The target was RNA 3'-terminal-phosphate cyclase (ATP) from Gammaproteobacteria.

Target sequence: MSAEKVAHQLASEAKRYLASPAAVGEYLADQLILPLALAGDGSFTVAKTSAHLLTNIAVVEQFLPVRFSCEPLDGGYLIQVRG

Starting nanobody, numbered sequentially along the chain: QVQLQESGGGLVQAGGSLRLSCAASERIFRRYTMGWFRQGPGKEREFAAAIRWSDGITYYADSVKGRFTISRDNDKNTVYLQMNSLKPDDTAVYYCAATRSDEDPEVLYRVMYRYWGQGTQVTVSS

In silico complex, binder last:
């Protein structure tokens, strides 16, 4: 594999990473669920969902009169609450 | 515009069997993981079963494991839920649903499902 080919692959991977629409990390996304549910409105984006995030959403929906939606985006997800 | 349509619900005695069907549009069937959720009286809608689009791996809630079997017929763009050994607690409206996610554990969670059918009532009498 030539040096030019390797450099091309690395540049392509870096560009894809930088174009990611992720707005918040996994830890912060988990912490935002309850405040957003209490507000009854709001949204954020994540690069990936997790078991912790999805379970948090399911639990909150059991106790508060809100529903979350999870919409696929290019390279991530939009998480929204509607009360 | 209806993209998922359930059928096969009805009244059955405890210990009996039913098979539910969900006809899907070709676009959904070919690209979406399909599943079944159910909502009993006074309860939240809960996961029952799913079949992963990419490889056909199946998932079941603990409450139905061993009694329910999910399958698909690619020629008919249809997913089935075979329900055996039915109990009164299985009484619910059963919803067919579809998600673009193909990843564990995402296929288990209601929030990941974008398309929903109208539901079909299953009633299990004692």

All structures and outcomes described here were computed, so each change in affinity is a prediction and none is a measurement.

## Design 1: R114N

Arg114, in the binder's CDR3, formed a salt bridge with Glu71 on a target strand. Replacing it with asparagine increased predicted affinity, and this design became the incumbent. Asn114 hydrogen-bonded to the backbone of target Cys70, while binder Pro105 lost its packing against target Ala51. In this setting, a short, neutral amide at the strand may have been worth more than the charge pair.

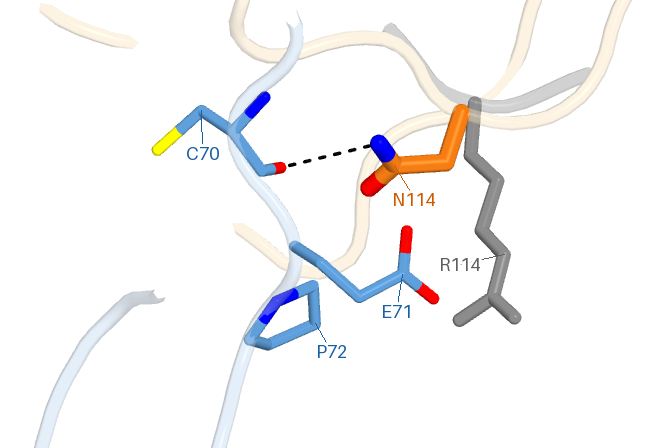
R114N beside target Cys70, Glu71 and Pro72, with the old side chain gray, the new one orange and target residues blue. Only one of the repeated predictions is pictured each time, with dashes for its possible hydrogen bonds; the text goes by what most predictions agree on, which may be fewer bonds.

## Design 2: S54R + E106D + R110E + N114Q

Ser54, in CDR2, had no lasting contact. In CDR3, Glu106 hydrogen-bonded to target Thr49 and touched Leu54, Arg110 engaged target Glu61 and the Phe68 backbone, and Asn114 bonded to the target's Cys70 backbone. Predicted affinity decreased sharply, and the complex could not be modelled reliably. Charge reversal at 110 plausibly created repulsion with target Glu61, although no edit was isolated.

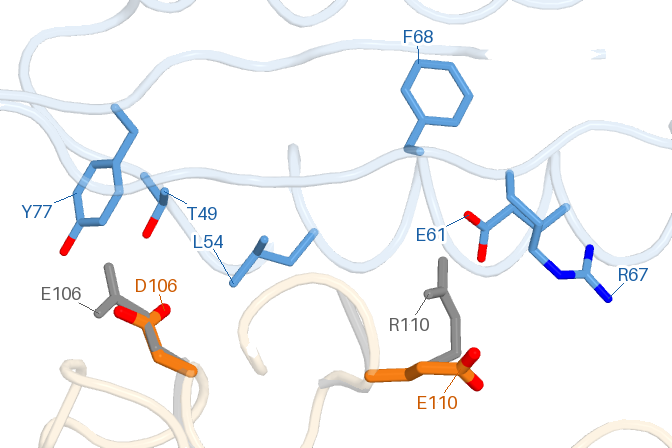
E106D + R110E laid onto the earlier pose, near target Thr49, Leu54, Glu61 and Arg67.

## Design 3: Y109M

The binder's Tyr109 lay against Leu54 and Thr55 on a target helix and hydrogen-bonded to Thr55. Methionine brought a large decrease in predicted affinity and left the binder's placement uncertain. Though hydrophobic, it offers neither a flat ring nor a hydroxyl, and the helix contact probably depended on one or both.

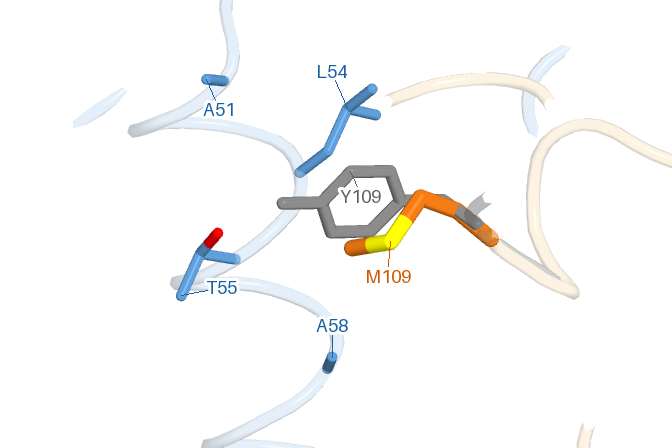
Y109M with target Ala51, Leu54, Thr55 and Ala58.

## Design 4: R110S

Binder Arg110 formed a salt bridge with target Glu61 and a hydrogen bond to the Phe68 backbone, while sitting near the like charge of target Arg67. With serine, predicted affinity decreased steeply. Ser110 made no persistent contact, and the salt bridge from framework Glu44 to target Arg67 also disappeared. Arginine's reach and charge apparently outweighed any repulsion from its neighbor.

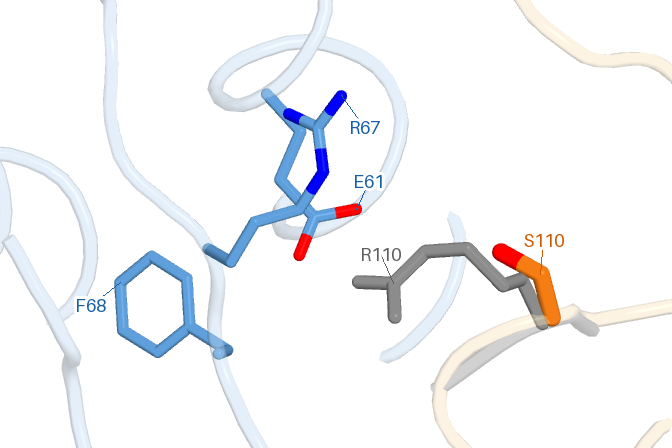
R110S with target Glu61, Arg67 and Phe68.

## Design 5: V111M

Val111 of the binder nestled against target Ile57, Phe68 and Ser69, and its backbone hydrogen-bonded to that of Cys70. Predicted affinity decreased greatly, with no dependable binding geometry. Exchanging a compact, branched side chain for a flexible one may have unsettled the loop in this sequence, but the contacts did not establish a cause.

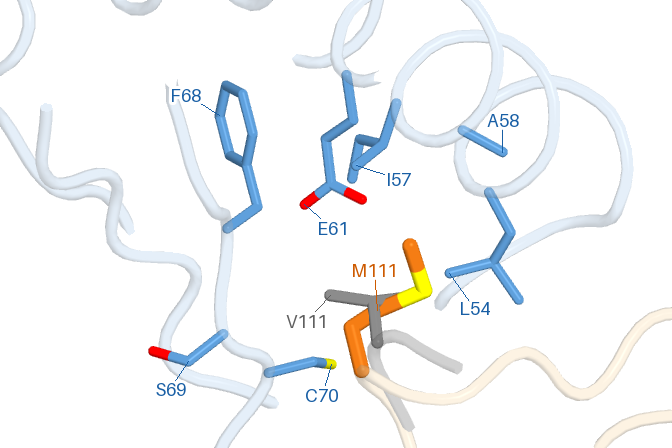
V111M among target Leu54, Ile57, Ala58, Phe68 and Cys70.

## Design 6: Y109N

Asparagine replaced the binder tyrosine that covered target Leu54 and Thr55 and hydrogen-bonded to the latter. The result was a large decrease in predicted affinity and an unresolved pose. An amide can form hydrogen bonds, but this one was probably too short and polar to cover the helix as the ring had.

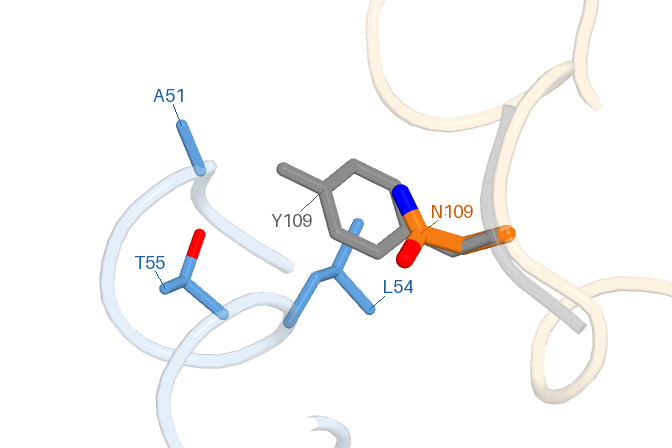
Y109N with target Ala51, Leu54 and Thr55.

## Design 7: V111Y

Tyrosine was substituted for binder Val111, which sat between Ile57 on the target helix and Phe68 and Ser69 on the strand. Predicted affinity again decreased sharply, and no trustworthy complex emerged. A rigid aromatic ring may have fitted this groove poorly, disturbing the adjacent backbone bond to target Cys70.

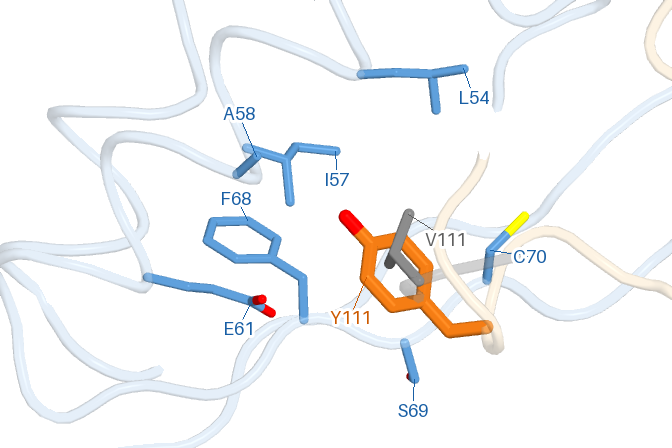
V111Y among target Leu54, Ile57, Phe68, Ser69 and Cys70.

## Design 8: R100Y + R110E + V111P + N114G

Arg100, in CDR3, rested against target Pro72. Binder Arg110 paired with target Glu61, Val111 occupied the groove by target Ile57, and both Val111 and Asn114 bonded to the target's Cys70 backbone. Together the edits greatly decreased predicted affinity, leaving no credible pose. Proline lacks a backbone NH, glycine lacks a side chain and glutamate could repel Glu61, so several causes were plausible.

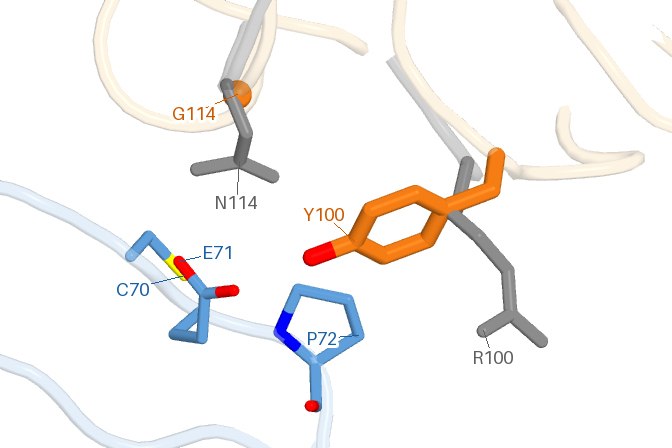
R100Y + N114G laid onto the earlier pose, near target Cys70, Glu71 and Pro72.

## Design 9: I28L + Y109E + R110P + V111I

Ile28, in CDR1, made no stable contact, whereas binder residues 109 to 111 spanned the target from Leu54 and Thr55, through Ile57 and Glu61, to the strand at Phe68 to Cys70. A steep decrease in predicted affinity followed, and the docking became uncertain. Losing both the tyrosine and the arginine was a likely cause, so the two conservative edits could not be judged.

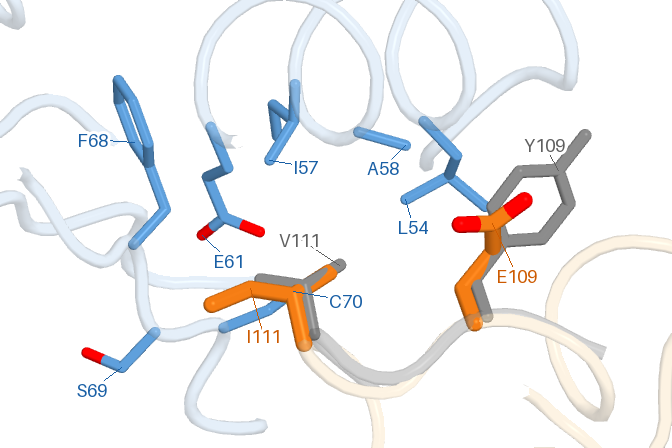
V111I + Y109E laid onto the earlier pose, near target Leu54, Ile57, Ala58 and Phe68.

## Design 10: R100M + E106R + Y109R + R110S

In the incumbent, Arg100 touched target Pro72, Glu106 bonded to target Thr49, Tyr109 covered the target helix and Arg110 paired with target Glu61. Predicted affinity decreased heavily, and the binder could not be placed with confidence. R110S had been damaging alone and may have sufficed here, leaving the other edits' contributions unknown.

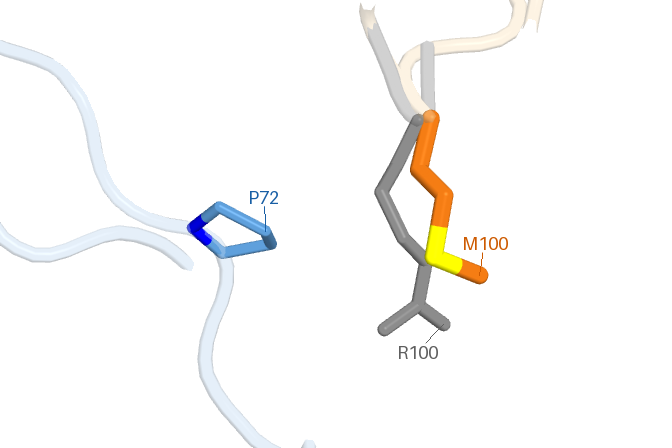
R100M laid onto the earlier pose, beside target Pro72.

## Design 11: M112L

The binder's Met112 reached across target Thr49, Leu54, Cys70 and Tyr77. Substituting leucine caused a large decrease in predicted affinity. Leu112 kept the contacts with Leu54 and Cys70 but lost the other two. Hydrophobicity alone therefore seemed insufficient, and the site probably favored methionine's longer, unbranched chain.

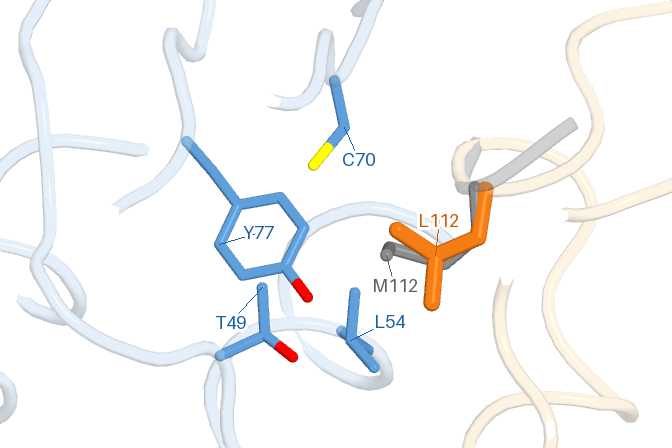
M112L with target Thr49, Leu54, Cys70 and Tyr77.

## Design 12: N114S

Binder Asn114, hydrogen-bonded to the backbone of target Cys70, was shortened to serine. Predicted affinity decreased. Ser114 held no steady contact, probably because its hydroxyl fell short of the strand. Elsewhere, binder Pro105 regained its packing against target Ala51, but binder Glu44 lost its salt bridge to target Arg67.

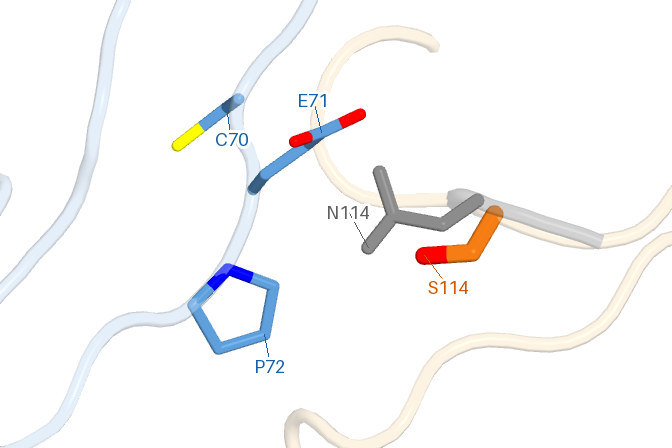
N114S with target Cys70, Glu71 and Pro72.

## Design 13: M34I + E103K + P105Y + V111M

Neither Met34 in CDR1 nor Glu103 in CDR3 made lasting contact. Binder Pro105 only grazed target Ala51, and Val111 lay against target Ile57, Phe68 and Ser69, with a backbone bond to Cys70. Predicted affinity increased, and all four edits passed into the new incumbent.

Ile34 and Lys103 remained clear of the target. Tyr105 spread over target Thr49, Ser50, Ala51 and Leu54 and hydrogen-bonded to both the side chain and backbone of Thr49. Met111 contacted target Leu54, Ile57, Ala58 and Cys70, keeping the backbone bond. Because V111M alone had been harmful, its effect appeared to depend on its companions. The new ring may have steadied the loop, but no single edit could be credited.

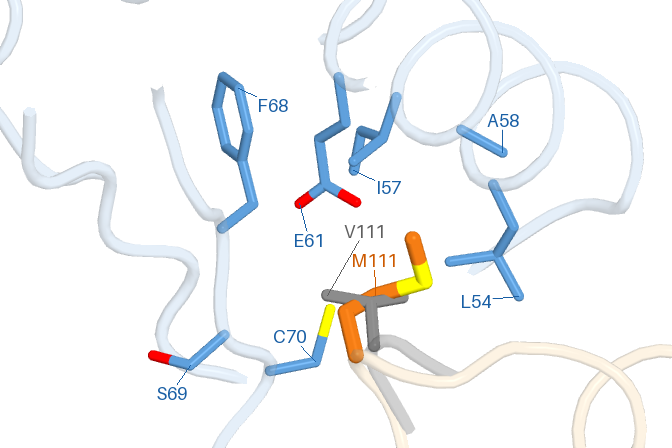
V111M among target Leu54, Ile57, Ala58, Phe68 and Cys70.

## Design 14: Y105K

Lysine replaced binder Tyr105, which covered target Thr49, Ser50, Ala51 and Leu54 and hydrogen-bonded to Thr49. The edit decreased predicted affinity. Lys105 touched only Ala51, and binder Tyr109 lost a contact with target Ala58. A slender, charged chain was probably a poor substitute for a broad ring on this uncharged patch.

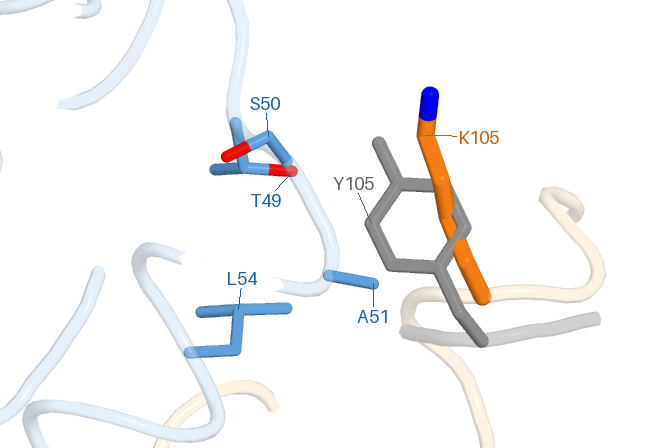
Y105K with target Thr49, Ser50, Ala51 and Leu54.

## Design 15: E106R + Y109F + R110K + M111Q

Binder Glu106 hydrogen-bonded to target Thr49 and Tyr77, Tyr109 to target Thr55, and Arg110 to the target's Phe68 backbone while pairing with Glu61. Met111 filled the groove by target Leu54, Ile57 and Ala58. Predicted affinity decreased markedly, with no reliable model of the complex. The edits reversed a charge, removed a hydroxyl and a guanidinium group, and put an amide into a nonpolar site, any of which might have contributed.

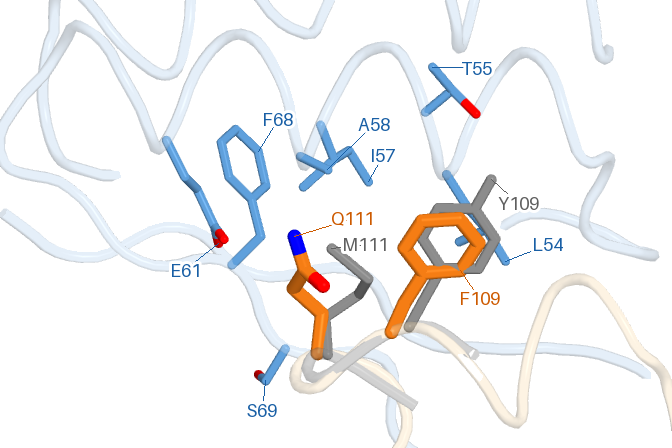
Y109F + M111Q laid onto the earlier pose, near target Leu54, Thr55, Ile57 and Ala58.

## Design 16: N114R

Binder Asn114, still bonded to the backbone of target Cys70, was returned to the original arginine. Predicted affinity increased, making this design the incumbent. Arg114 restored the salt bridge with target Glu71. Binder Glu106 gained packing against target Tyr77, and Met112 against target Pro72, while three contacts lapsed: binder Tyr109, Met111 and Met112 no longer packed against target Ala58, Cys70 and Thr49, respectively.

Since the opposite edit had helped in Design 1, the preference at 114 evidently depended on context. The edits of Design 13 may have seated the loop in a way that better suited the salt bridge.

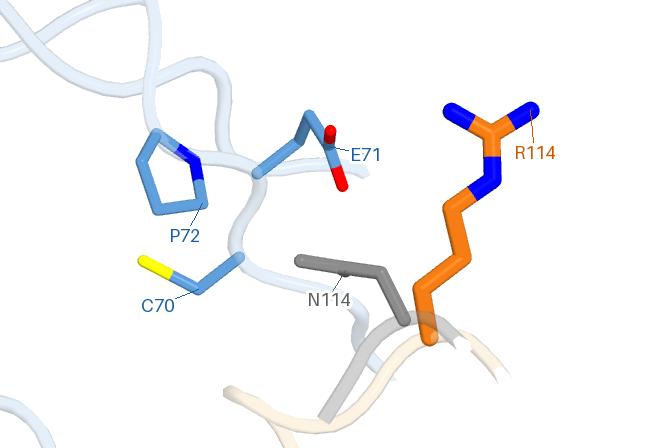
N114R with target Cys70, Glu71 and Pro72.

## Design 17: E106Y

The binder's Glu106 hydrogen-bonded to target Thr49 and Tyr77 and also leaned against Tyr77. Tyrosine produced a large decrease in predicted affinity, and the pose became indeterminate. A carboxylate can accept hydrogen bonds from two hydroxyls at once, an arrangement that the bulkier phenol probably could not reproduce.

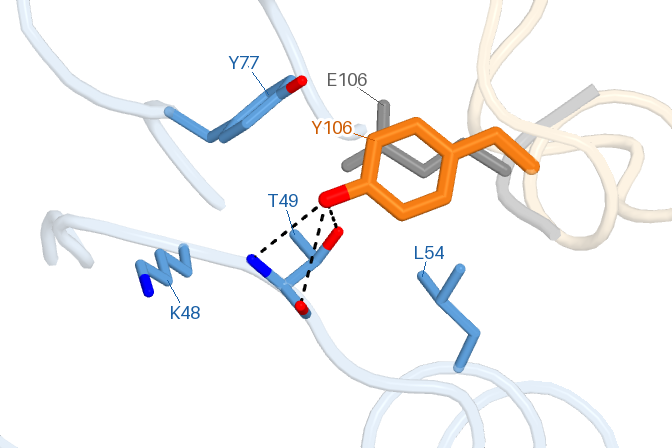
E106Y with target Lys48, Thr49, Leu54 and Tyr77.

## Design 18: Y105F

This edit removed the hydroxyl from binder Tyr105, which hydrogen-bonded to target Thr49 and covered Thr49, Ser50, Ala51 and Leu54. Predicted affinity was essentially unchanged, and the incumbent was retained. Phe105 lost the hydrogen bonds but touched the same four residues. Set beside Y105K, this suggested that the ring supplied most of the position's value.

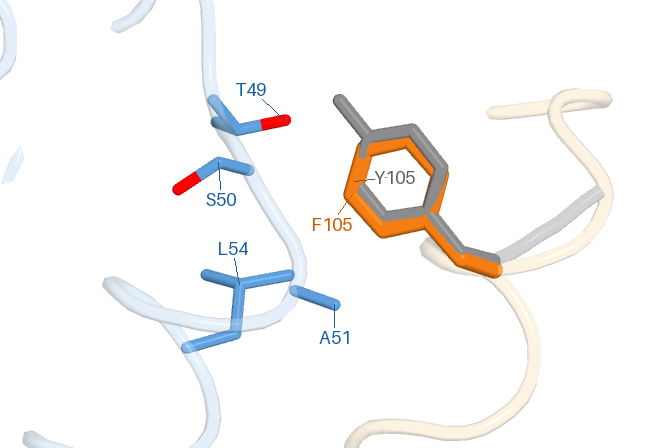
Y105F with target Thr49, Ser50, Ala51 and Leu54.

## What the predictions favored

Design 16 was the best overall, with a confidently modelled interface and a predicted affinity far above that of the starting nanobody. It carried M34I + E103K + P105Y + V111M, with position 114 back at arginine.

Final sequence: QVQLQESGGGLVQAGGSLRLSCAASERIFRRYTIGWFRQGPGKEREFAAAIRWSDGITYYADSVKGRFTISRDNDKNTVYLQMNSLKPDDTAVYYCAATRSDKDYEVLYRMMYRYWGQGTQVTVSS

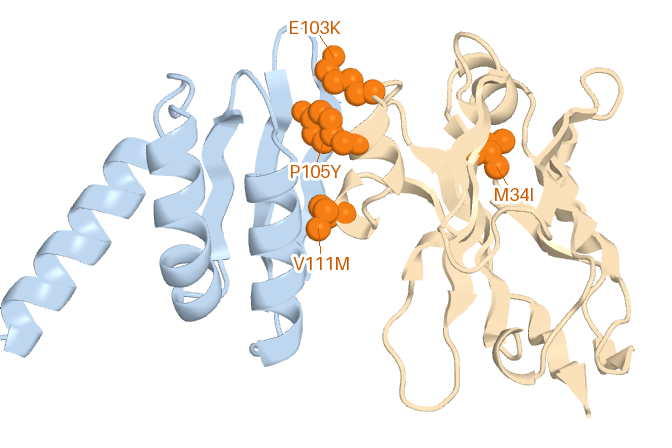
The final complex, with the target pale blue, the binder pale orange and side chains that differ from the start as orange spheres.

The predictions favored a CDR3 that covered the hydrophobic surface around target Leu54 and fastened it with polar contacts. Binder position 105 was best served by an aromatic ring over target Thr49 to Leu54, with the hydroxyl optional, and position 109 by tyrosine against target Leu54 and Thr55. Methionine at 112 reached target Cys70 and Tyr77. Position 111 suited a nonaromatic, hydrophobic residue beside target Ile57, with its backbone bonded to Cys70, although methionine was tolerated only alongside the other edits of Design 13.

Around this core, the preferred binder residues were glutamate at 106 for target Thr49 and Tyr77, and arginine at 110 for target Glu61 and the Phe68 backbone. Position 114 needed enough reach to meet the strand, with asparagine favored in the starting loop and arginine, paired with target Glu71, in the final one. Binder Arg100 touched target Pro72 but was never tested alone.

The predictions argued against lysine at 105, tyrosine at 106 or 111, methionine or asparagine at 109, serine at 110 or 114, and leucine at 112. Every design that replaced Tyr109 or Arg110 suffered a large decrease in predicted affinity, making these the clearest residues to preserve.